# Fitting a helical minibinder to an Aha1 family protein

The chemical problem at this site was how to cover a surface of aromatic rings, methionines and prolines while accommodating the amides and carboxylates among them. The target was an Activator of Hsp90 ATPase 1 family protein from Paenibacillus, and the binder was a 79-residue minibinder. All structures and effects described here came from computational prediction, not measurement.

Target sequence: MTITEEIWIEAEPEHVWNAWTQSDRITLWFAPAADIEPMAGGKFELYFNPASKDSMSTIGCKIVRYDEPRSFTFQWKGPDPFADTMNRQEQLTLVKVTLEPADQGTAVRLEHSGWMDTEAWKQARQWHVEAWRQMLASLKAMLESGEGAGCCP

Starting binder: SLSPQDRLAELLAYLASKGYGDPPTVIFFRLLYEYVKKKVDENADSDDEEEKKKSERHFDEFTEILENWLEEVERRRRQ

The predicted pose of the binder on its target:
Amino acid sequence: MTITEEIWIEAEPEHVWNAWTQSDRITLWFAPAADIEPMAGGKFELYFNPASKDSMSTIGCKIVRYDEPRSFTFQWKGPDPFADTMNRQEQLTLVKVTLEPADQGTAVRLEHSGWMDTEAWKQARQWHVEAWRQMLASLKAMLESGEGAGCCP
Amino acid sequence: SLSPQDRLAELLAYLASKGYGDPPTVIFFRLLYEYVKKKVDENADSDDEEEKKKSERHFDEFTEILENWLEEVERRRRQ
């Protein structure tokens, strides 16, 4: 049961790509701290807990496919209430992000797959549906504001 | 001391005062708080003592993380 979310952002595809793949850009819209190595086999680690990298984080997650600037796929870990369910290293879910130039901006497609069919997994998935919607809205707002849409730094 | 809900409101007010709208940290913690509180409320009348303890543990862990963030926000306000 794959989560699929799609949005359009009035921003250059390169800016959207950098917002996902550069540590100092992803922290403007997604997580307060990050360590991303933008290549296949590189780290994809987001940290939401200032006291510990082992809590509320994607520590140990890797990029498994990297097709710059069109798409990449990374492993995912959920927040601590879902950790016993979805954060086992051998059973991590996958998130694929695909960018396509569209009109005067960029179409973004997000696909989060690997959800198992138990009640605990369904609760985790349901939480992530709303979380992805709000985070993608944050990305769009950041990039389309005068601070984000114009670009850098 | 303030309740976790009041401390979340203080964090949101602080971030808004810095010109941020719904910053990603606030989005994450608001969504997670709503989940952990819902689970505690649902299990308040439950006969399943393990689920009740689990939901209370998750709520306590969330509260501690939120307090760490509020301390970090307060430290930044003094700089």

The binder initially met the target through helices 2 and 3. Every mutation below was made in the binder, on the best version so far, called the working design.

## 1. p.Glu34Gln + p.Glu64Asp

Neither Glu34 in helix 2 nor Glu64 in helix 3 made steady contact with the target. In the prediction, the pair made for an essentially unchanged binder. The replacements also stayed out of the interface, probably explaining why removing one charge and shortening a side chain mattered little. The starting binder remained the working design.

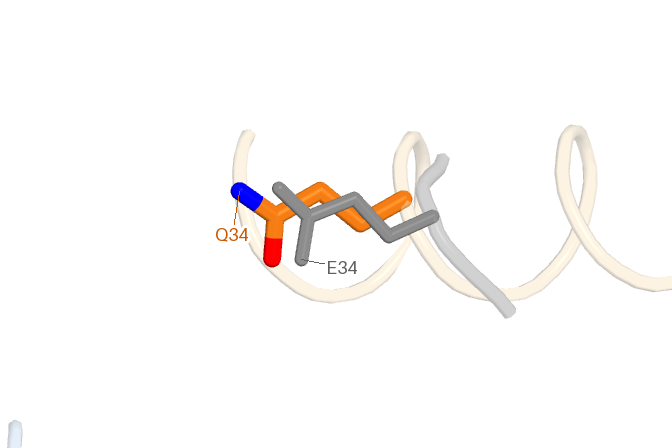
Binder p.Glu34Gln is shown with the old side chain gray and the new one orange; target residues, blue in close-ups, are too distant to appear here. Dashes in these pictures mark polar contacts in a single prediction; the discussion ignores those that don't recur across predictions.

## 2. p.Pro24Ala

Pro24, in helix 2, rested against target Trp29 and Phe30. As a result of the mutation, predicted affinity was neither gained nor lost. Alanine kept both partners and added target Met135, while binder Lys39 lost its hydrogen bond to target Gln123. A small nonpolar side chain apparently sufficed here, but the working design kept proline.

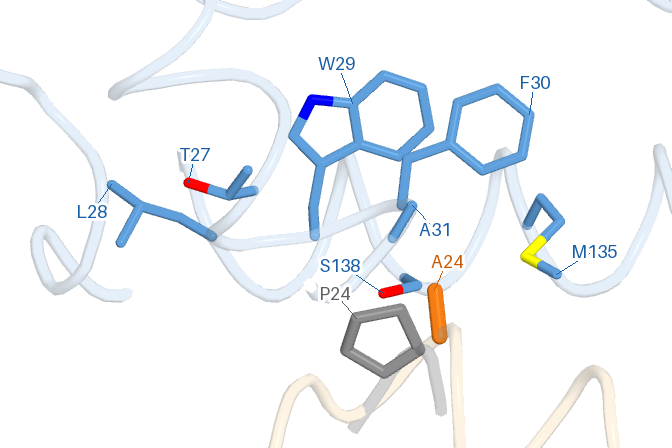
Binder p.Pro24Ala is shown near target Trp29, Phe30 and Met135.

## 3. p.Asp22Lys + p.Leu31Ile

Loop residue Asp22 had no regular target partner. Leu31, in helix 2, lay against target Trp127, Ala131 and Gln134 and made a backbone hydrogen bond to Trp127. The variant was predicted to bind about as strongly as the working design and was not kept. Lys22 stayed free and Ile31 reproduced the leucine's contacts, suggesting that either aliphatic isomer fitted.

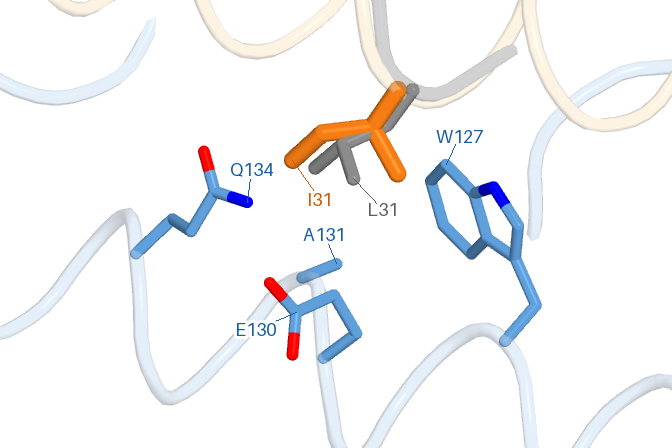
Binder p.Leu31Ile is shown with target Trp127, Glu130, Ala131 and Gln134.

## 4. p.Phe28Trp + p.Tyr35Phe

On helix 2, Phe28 touched target Phe48, Met56, Pro79 and Trp127. Binder Tyr35 met target Pro81, Phe82 and Trp127 and hydrogen-bonded to Gln123. Compared with the working design, the pair was predicted to reduce affinity and was dropped.

Trp28 reached target Phe30, Trp76 and Met135 but left Met56. Phe35, lacking the hydroxyl, lost the hydrogen bond, along with its contact to target Pro81. Either the bulkier indole or the missing polar bond could have been responsible.

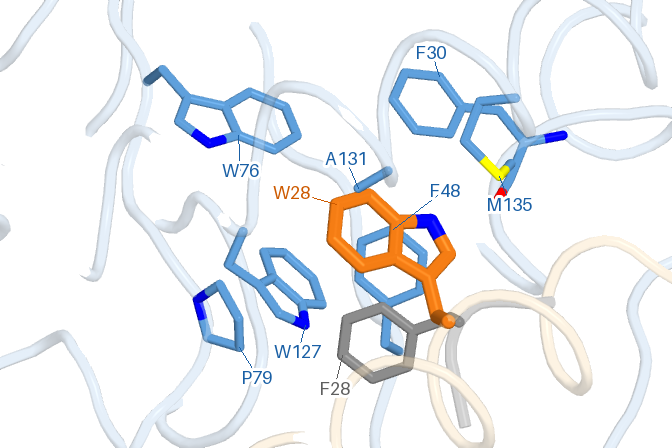
Binder p.Phe28Trp is shown among target residues including Phe30, Phe48, Trp76 and Trp127.

## 5. p.Asp47Gly

Asp47 sat in a loop without lasting target contact. Following the mutation, the binder was expected to bind about as strongly as before. Glycine made no steady contact either, and the few packing changes elsewhere seemed inconsequential. Aspartate stayed.

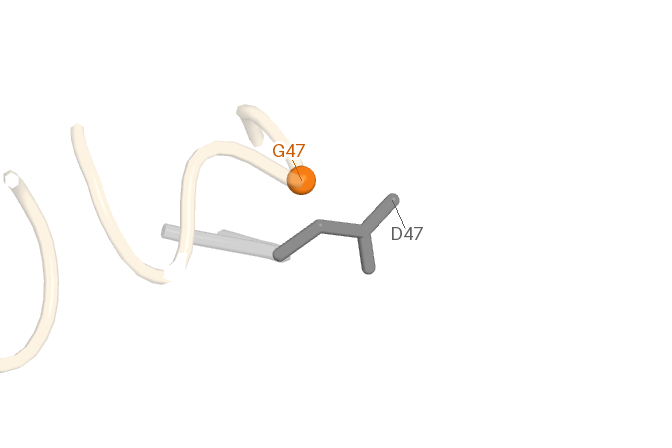
Binder p.Asp47Gly is shown with no target residue near enough to draw.

## 6. p.Leu31Phe

Leu31 was the helix 2 residue lying against target Trp127, Ala131 and Gln134. Phenylalanine made for a far worse predicted binder and was rejected. The ring touched target Trp127, Glu130 and Ala131, but the Gln134 contact and the backbone hydrogen bond to Trp127 disappeared. Since isoleucine had been tolerated, the likely problem was shape: a large, rigid ring may have kept the helix from seating closely.

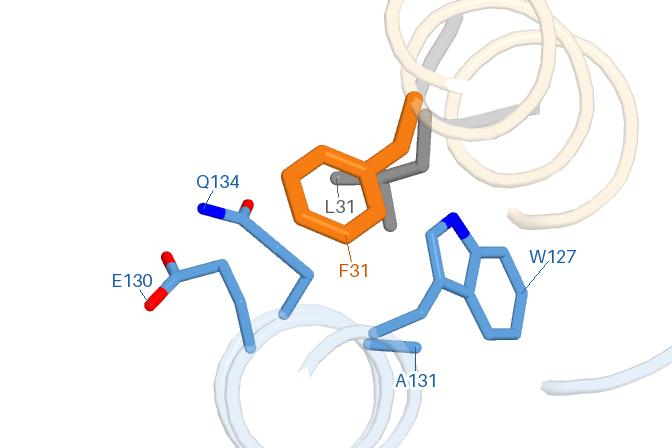
Binder p.Leu31Phe is shown beside target Trp127, Glu130, Ala131 and Gln134.

## 7. p.Lys38Arg

Lys38 belonged to helix 2 but did not consistently reach the target. With arginine there, computed affinity was neither gained nor lost, and lysine stayed. Arg38 kept the charge and likewise found no partner. Binder Trp69 lost its hydrogen bond to the backbone of target Phe48, hinting that this bond was dispensable.

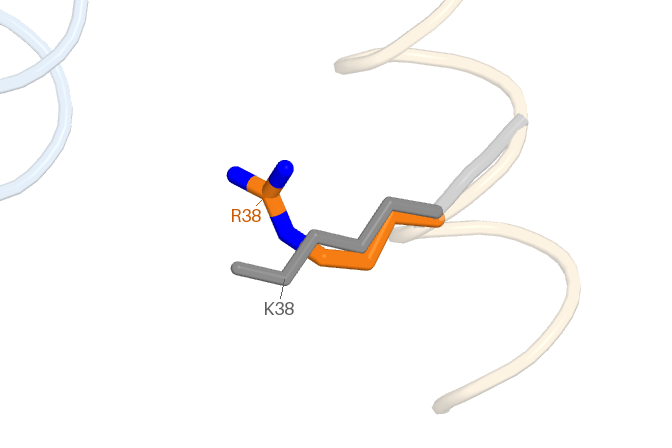
Binder p.Lys38Arg is shown with no target residue in drawing range.

## 8. p.Leu32Trp + p.Trp69Val

Leu32, in helix 2, nestled among target Met56, Pro79, Pro81 and Trp127. Binder Trp69, in helix 3, covered target Pro32 and Pro50 and hydrogen-bonded to the Phe48 backbone. The variant was predicted to bind much less strongly than the working design and was discarded.

Trp32 retained only target Met56 and Pro81, and binder Val69 only target Pro50. The indole may have been too big for the leucine's place, though shrinking residue 69 could also have contributed.

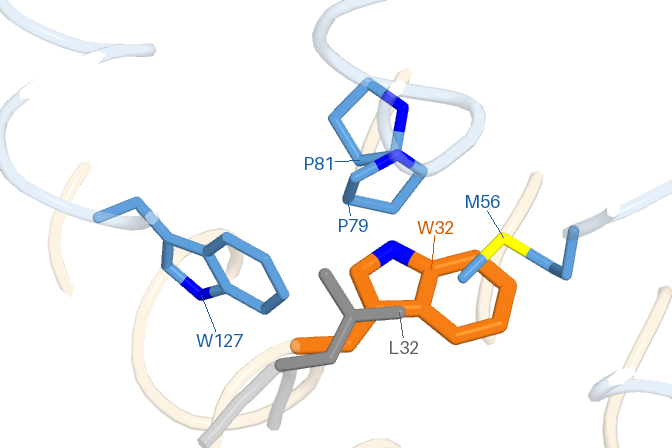
Binder p.Leu32Trp is shown with target Met56, Pro79, Pro81 and Trp127.

## 9. p.Phe28Ala

The Phe28 ring on helix 2 spanned target Phe48, Met56, Pro79 and Trp127. Alanine was predicted to reduce affinity relative to the working design and was not adopted. Its methyl group merely grazed target Met135, and binder Trp69 also lost contacts. Removing the ring probably left a hydrophobic hollow unfilled.

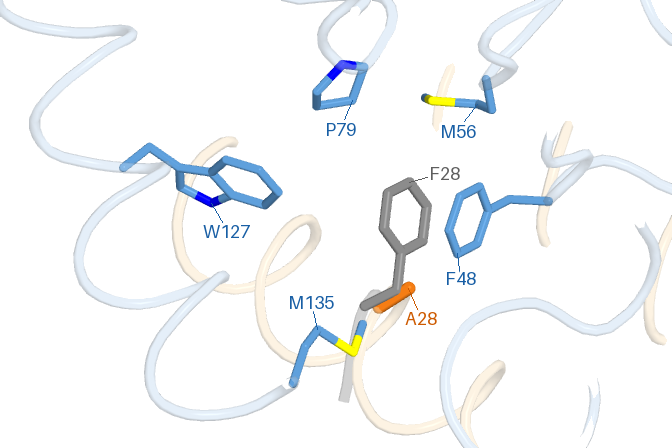
Binder p.Phe28Ala is shown with target Phe48, Met56, Pro79, Trp127 and Met135.

## 10. p.Pro24Tyr + p.Leu32Trp

In helix 2, Pro24 contacted target Trp29 and Phe30, while binder Leu32 contacted target Met56, Pro79, Pro81 and Trp127. Following these mutations, modelled binding was far weaker, and neither was kept.

Tyr24 spread across target residues 28 to 32 and Met135 and hydrogen-bonded to the backbones of target Thr27 and Ala31. Binder Trp32 again lost target Pro79 and Trp127. The parallel with design 8 cast suspicion on tryptophan, although it was never tested alone.

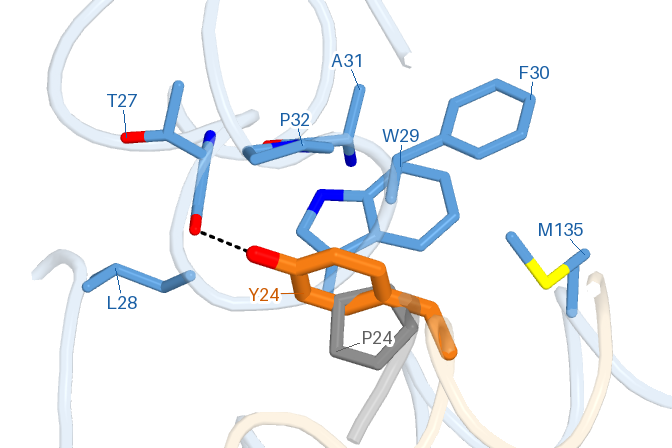
Binder p.Pro24Tyr is shown near target Thr27, Trp29, Phe30 and Ala31.

## 11. p.Phe28Leu

Phe28 still joined helix 2 to target Phe48, Met56, Pro79 and Trp127. Leucine made for a better predicted binder, and this became the working design.

Binder Leu28 kept target Phe48 and exchanged the other partners for Ala131 and Met135. The binder shifted, bringing its Pro24 onto target Met135 and Gly150 and its Leu11 onto target Pro153. Given the alanine result, leucine plausibly supplied enough hydrophobic bulk while letting the helix settle in a way the rings did not.

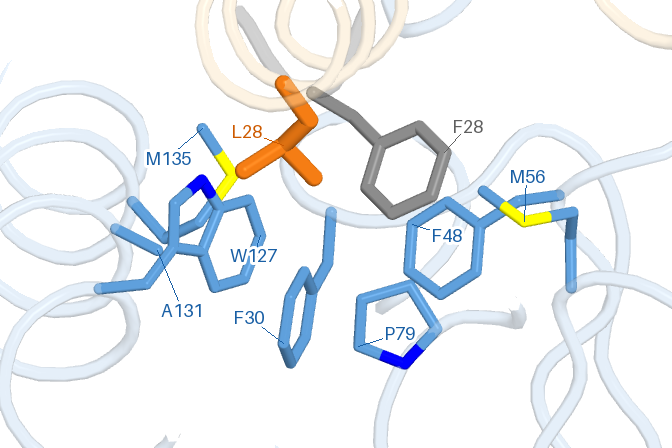
Binder p.Phe28Leu is shown among target residues including Phe48, Ala131 and Met135.

## 12. p.Tyr14Glu + p.Ser46Ala

Neither Tyr14 in helix 1 nor Ser46 in a loop had a steady target partner. As a result of the pair, a large amount of predicted affinity was gained, and both joined p.Phe28Leu in the working design.

The new residues also lay outside the interface. Elsewhere, binder Tyr35, His58 and Glu61 picked up target Pro81, Asp80 and Met56, respectively, while other contacts lapsed. These changes did not clearly explain the gain. An indirect effect on the binder's fold was possible, but neither mutation could be credited separately.

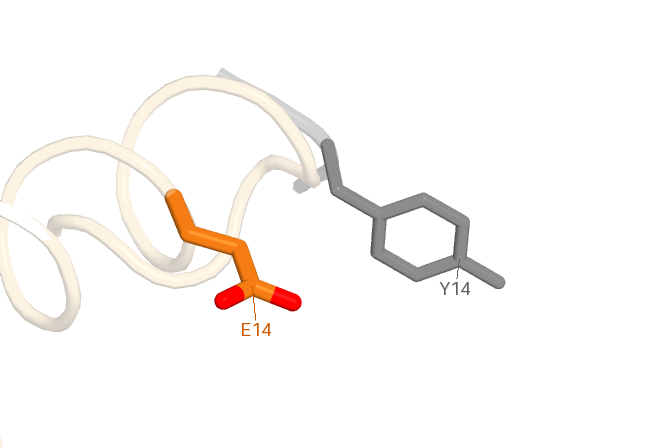
Binder p.Tyr14Glu is shown with the old binder overlaid on the new pose and no target residue close enough to draw.

## 13. p.Val36Arg

Val36, in helix 2, only brushed target Pro81. The variant was predicted to bind about as strongly as the working design, so valine stayed. Arginine leaned more fully on that proline but formed no salt bridge, which may be why its extra reach brought no benefit.

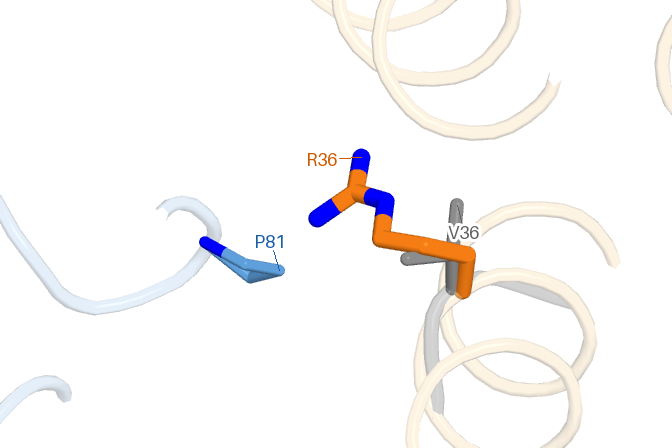
Binder p.Val36Arg is shown next to target Pro81.

## 14. p.Ile27His + p.Leu28Lys

On helix 2, Ile27 touched target Gln134 and Met135, and binder Leu28 touched target Phe48 and Met135. The pair was predicted to reduce affinity sharply compared with the working design and was rejected.

His27 only skimmed target Gln134, binder Lys28 kept just target Phe48, and the binder moved. Both positions had lost target Met135. Polar or charged groups probably suited this greasy patch poorly, since burying them means giving up bound water, though their separate effects were unresolved.

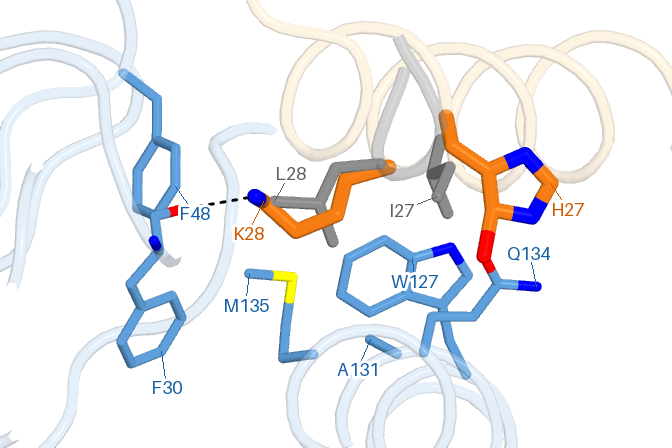
Binder p.Ile27His + p.Leu28Lys is shown near target Phe48, Gln134 and Met135.

## 15. p.Glu61Lys

Glu61, in helix 3, lay against target Met56 and Asp80, placing like charges close together. Following the mutation, predicted binding was about as strong as before, and glutamate stayed. Lys61 formed a salt bridge with target Asp80 and a hydrogen bond to target Ser55. Competition from water may have made these attractive-looking interactions worth little.

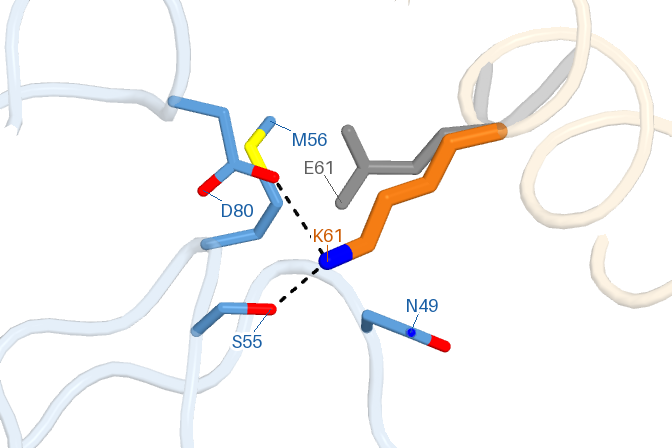
Binder p.Glu61Lys is shown with target Asn49, Ser55, Met56 and Asp80.

## 16. p.Leu32Phe + p.Ile65Ser

Leu32, in helix 2, now contacted target Pro79, Pro81 and Trp127, while binder Ile65, in helix 3, met target Asn49. The pair made for a much worse binder in the prediction and was dropped.

Phe32 traded target Pro81 for Met56, and binder Ser65 still touched target Asn49. Another ring at position 32 had accompanied a large loss, suggesting a size limit, but the loss of isoleucine's hydrophobic bulk could not be excluded as a cause.

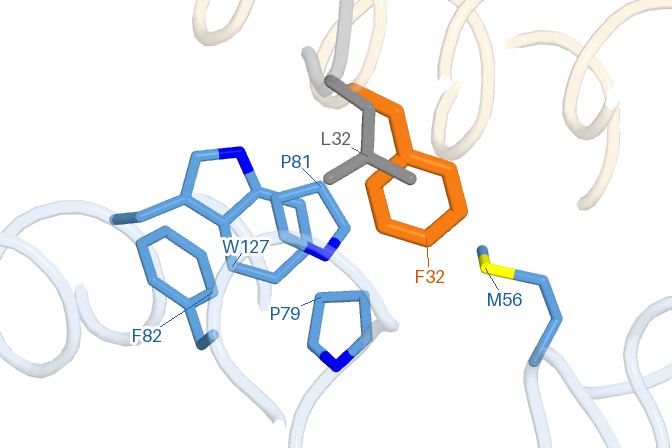
Binder p.Leu32Phe is shown with target Met56, Pro79, Pro81, Phe82 and Trp127.

## 17. p.Pro24Leu + p.Ile27Glu

In helix 2, Pro24 rested on target Trp29, Phe30 and Met135, and binder Ile27 on target Gln134 and Met135. As a result of these mutations, predicted affinity was lost, and the working design stood.

Leu24 left target Trp29 and reached Gln134 and Ser138, while binder Glu27 kept only target Gln134. As in design 14, a polar residue 27 gave up target Met135, a plausible cause, although the larger residue 24 may have shared the blame.

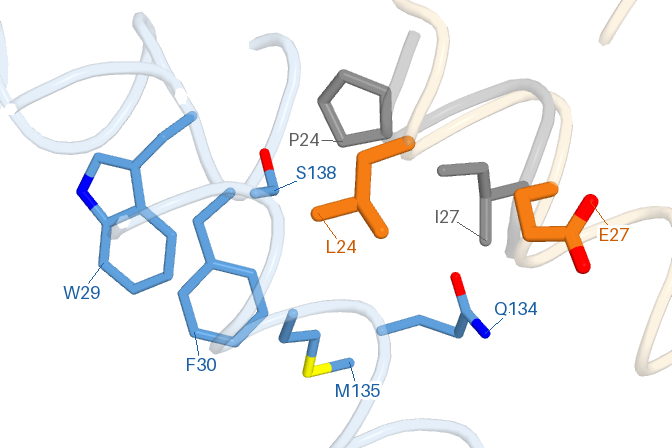
Binder p.Pro24Leu + p.Ile27Glu is shown with target Trp29, Phe30, Gln134, Met135 and Ser138.

## The final design and what the target wanted

The best overall was design 12, carrying p.Tyr14Glu + p.Phe28Leu + p.Ser46Ala. It was predicted to bind far better than the start, with a confidently modelled interface.

Final binder: SLSPQDRLAELLAELASKGYGDPPTVILFRLLYEYVKKKVDENADADDEEEKKKSERHFDEFTEILENWLEEVERRRRQ

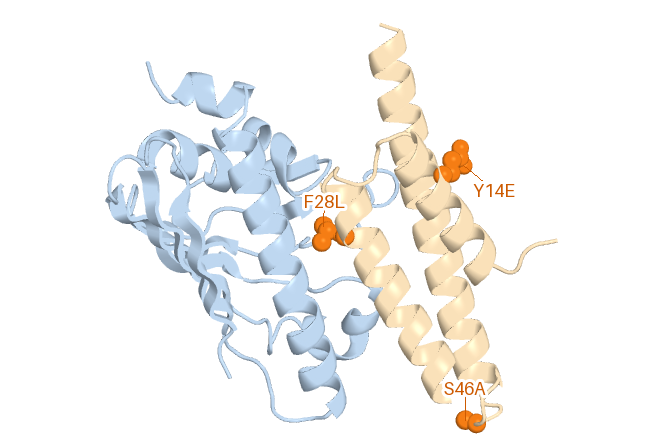
The final complex is shown with the target pale blue, the binder pale orange and the side chains that differ from the start as orange spheres.

The predictions favored an interface carried by medium-sized aliphatic side chains on binder helix 2. Position 28 did best with leucine against target Phe48 and Met135, and position 31 accepted leucine or isoleucine against target Trp127. On the weaker evidence of paired mutations, they favored isoleucine at 27 beside target Met135, leucine at 32 against target Pro79, Pro81 and Trp127, and tyrosine at 35 bonding to target Gln123. Proline or alanine served at 24. Binder Phe29 and Lys39, with His58, Glu61, Phe62 and Ile65 on helix 3, completed the interface, and Glu14 and Ala46 were worth keeping together despite lying outside it.

The predictions argued against alanine at binder position 28 and phenylalanine at 31, and less certainly against aromatic rings at 32, tryptophan at 28 and polar or charged residues at 27 and 28. Throughout, they appeared to favor a close hydrophobic fit over extra bulk or added polar bonds.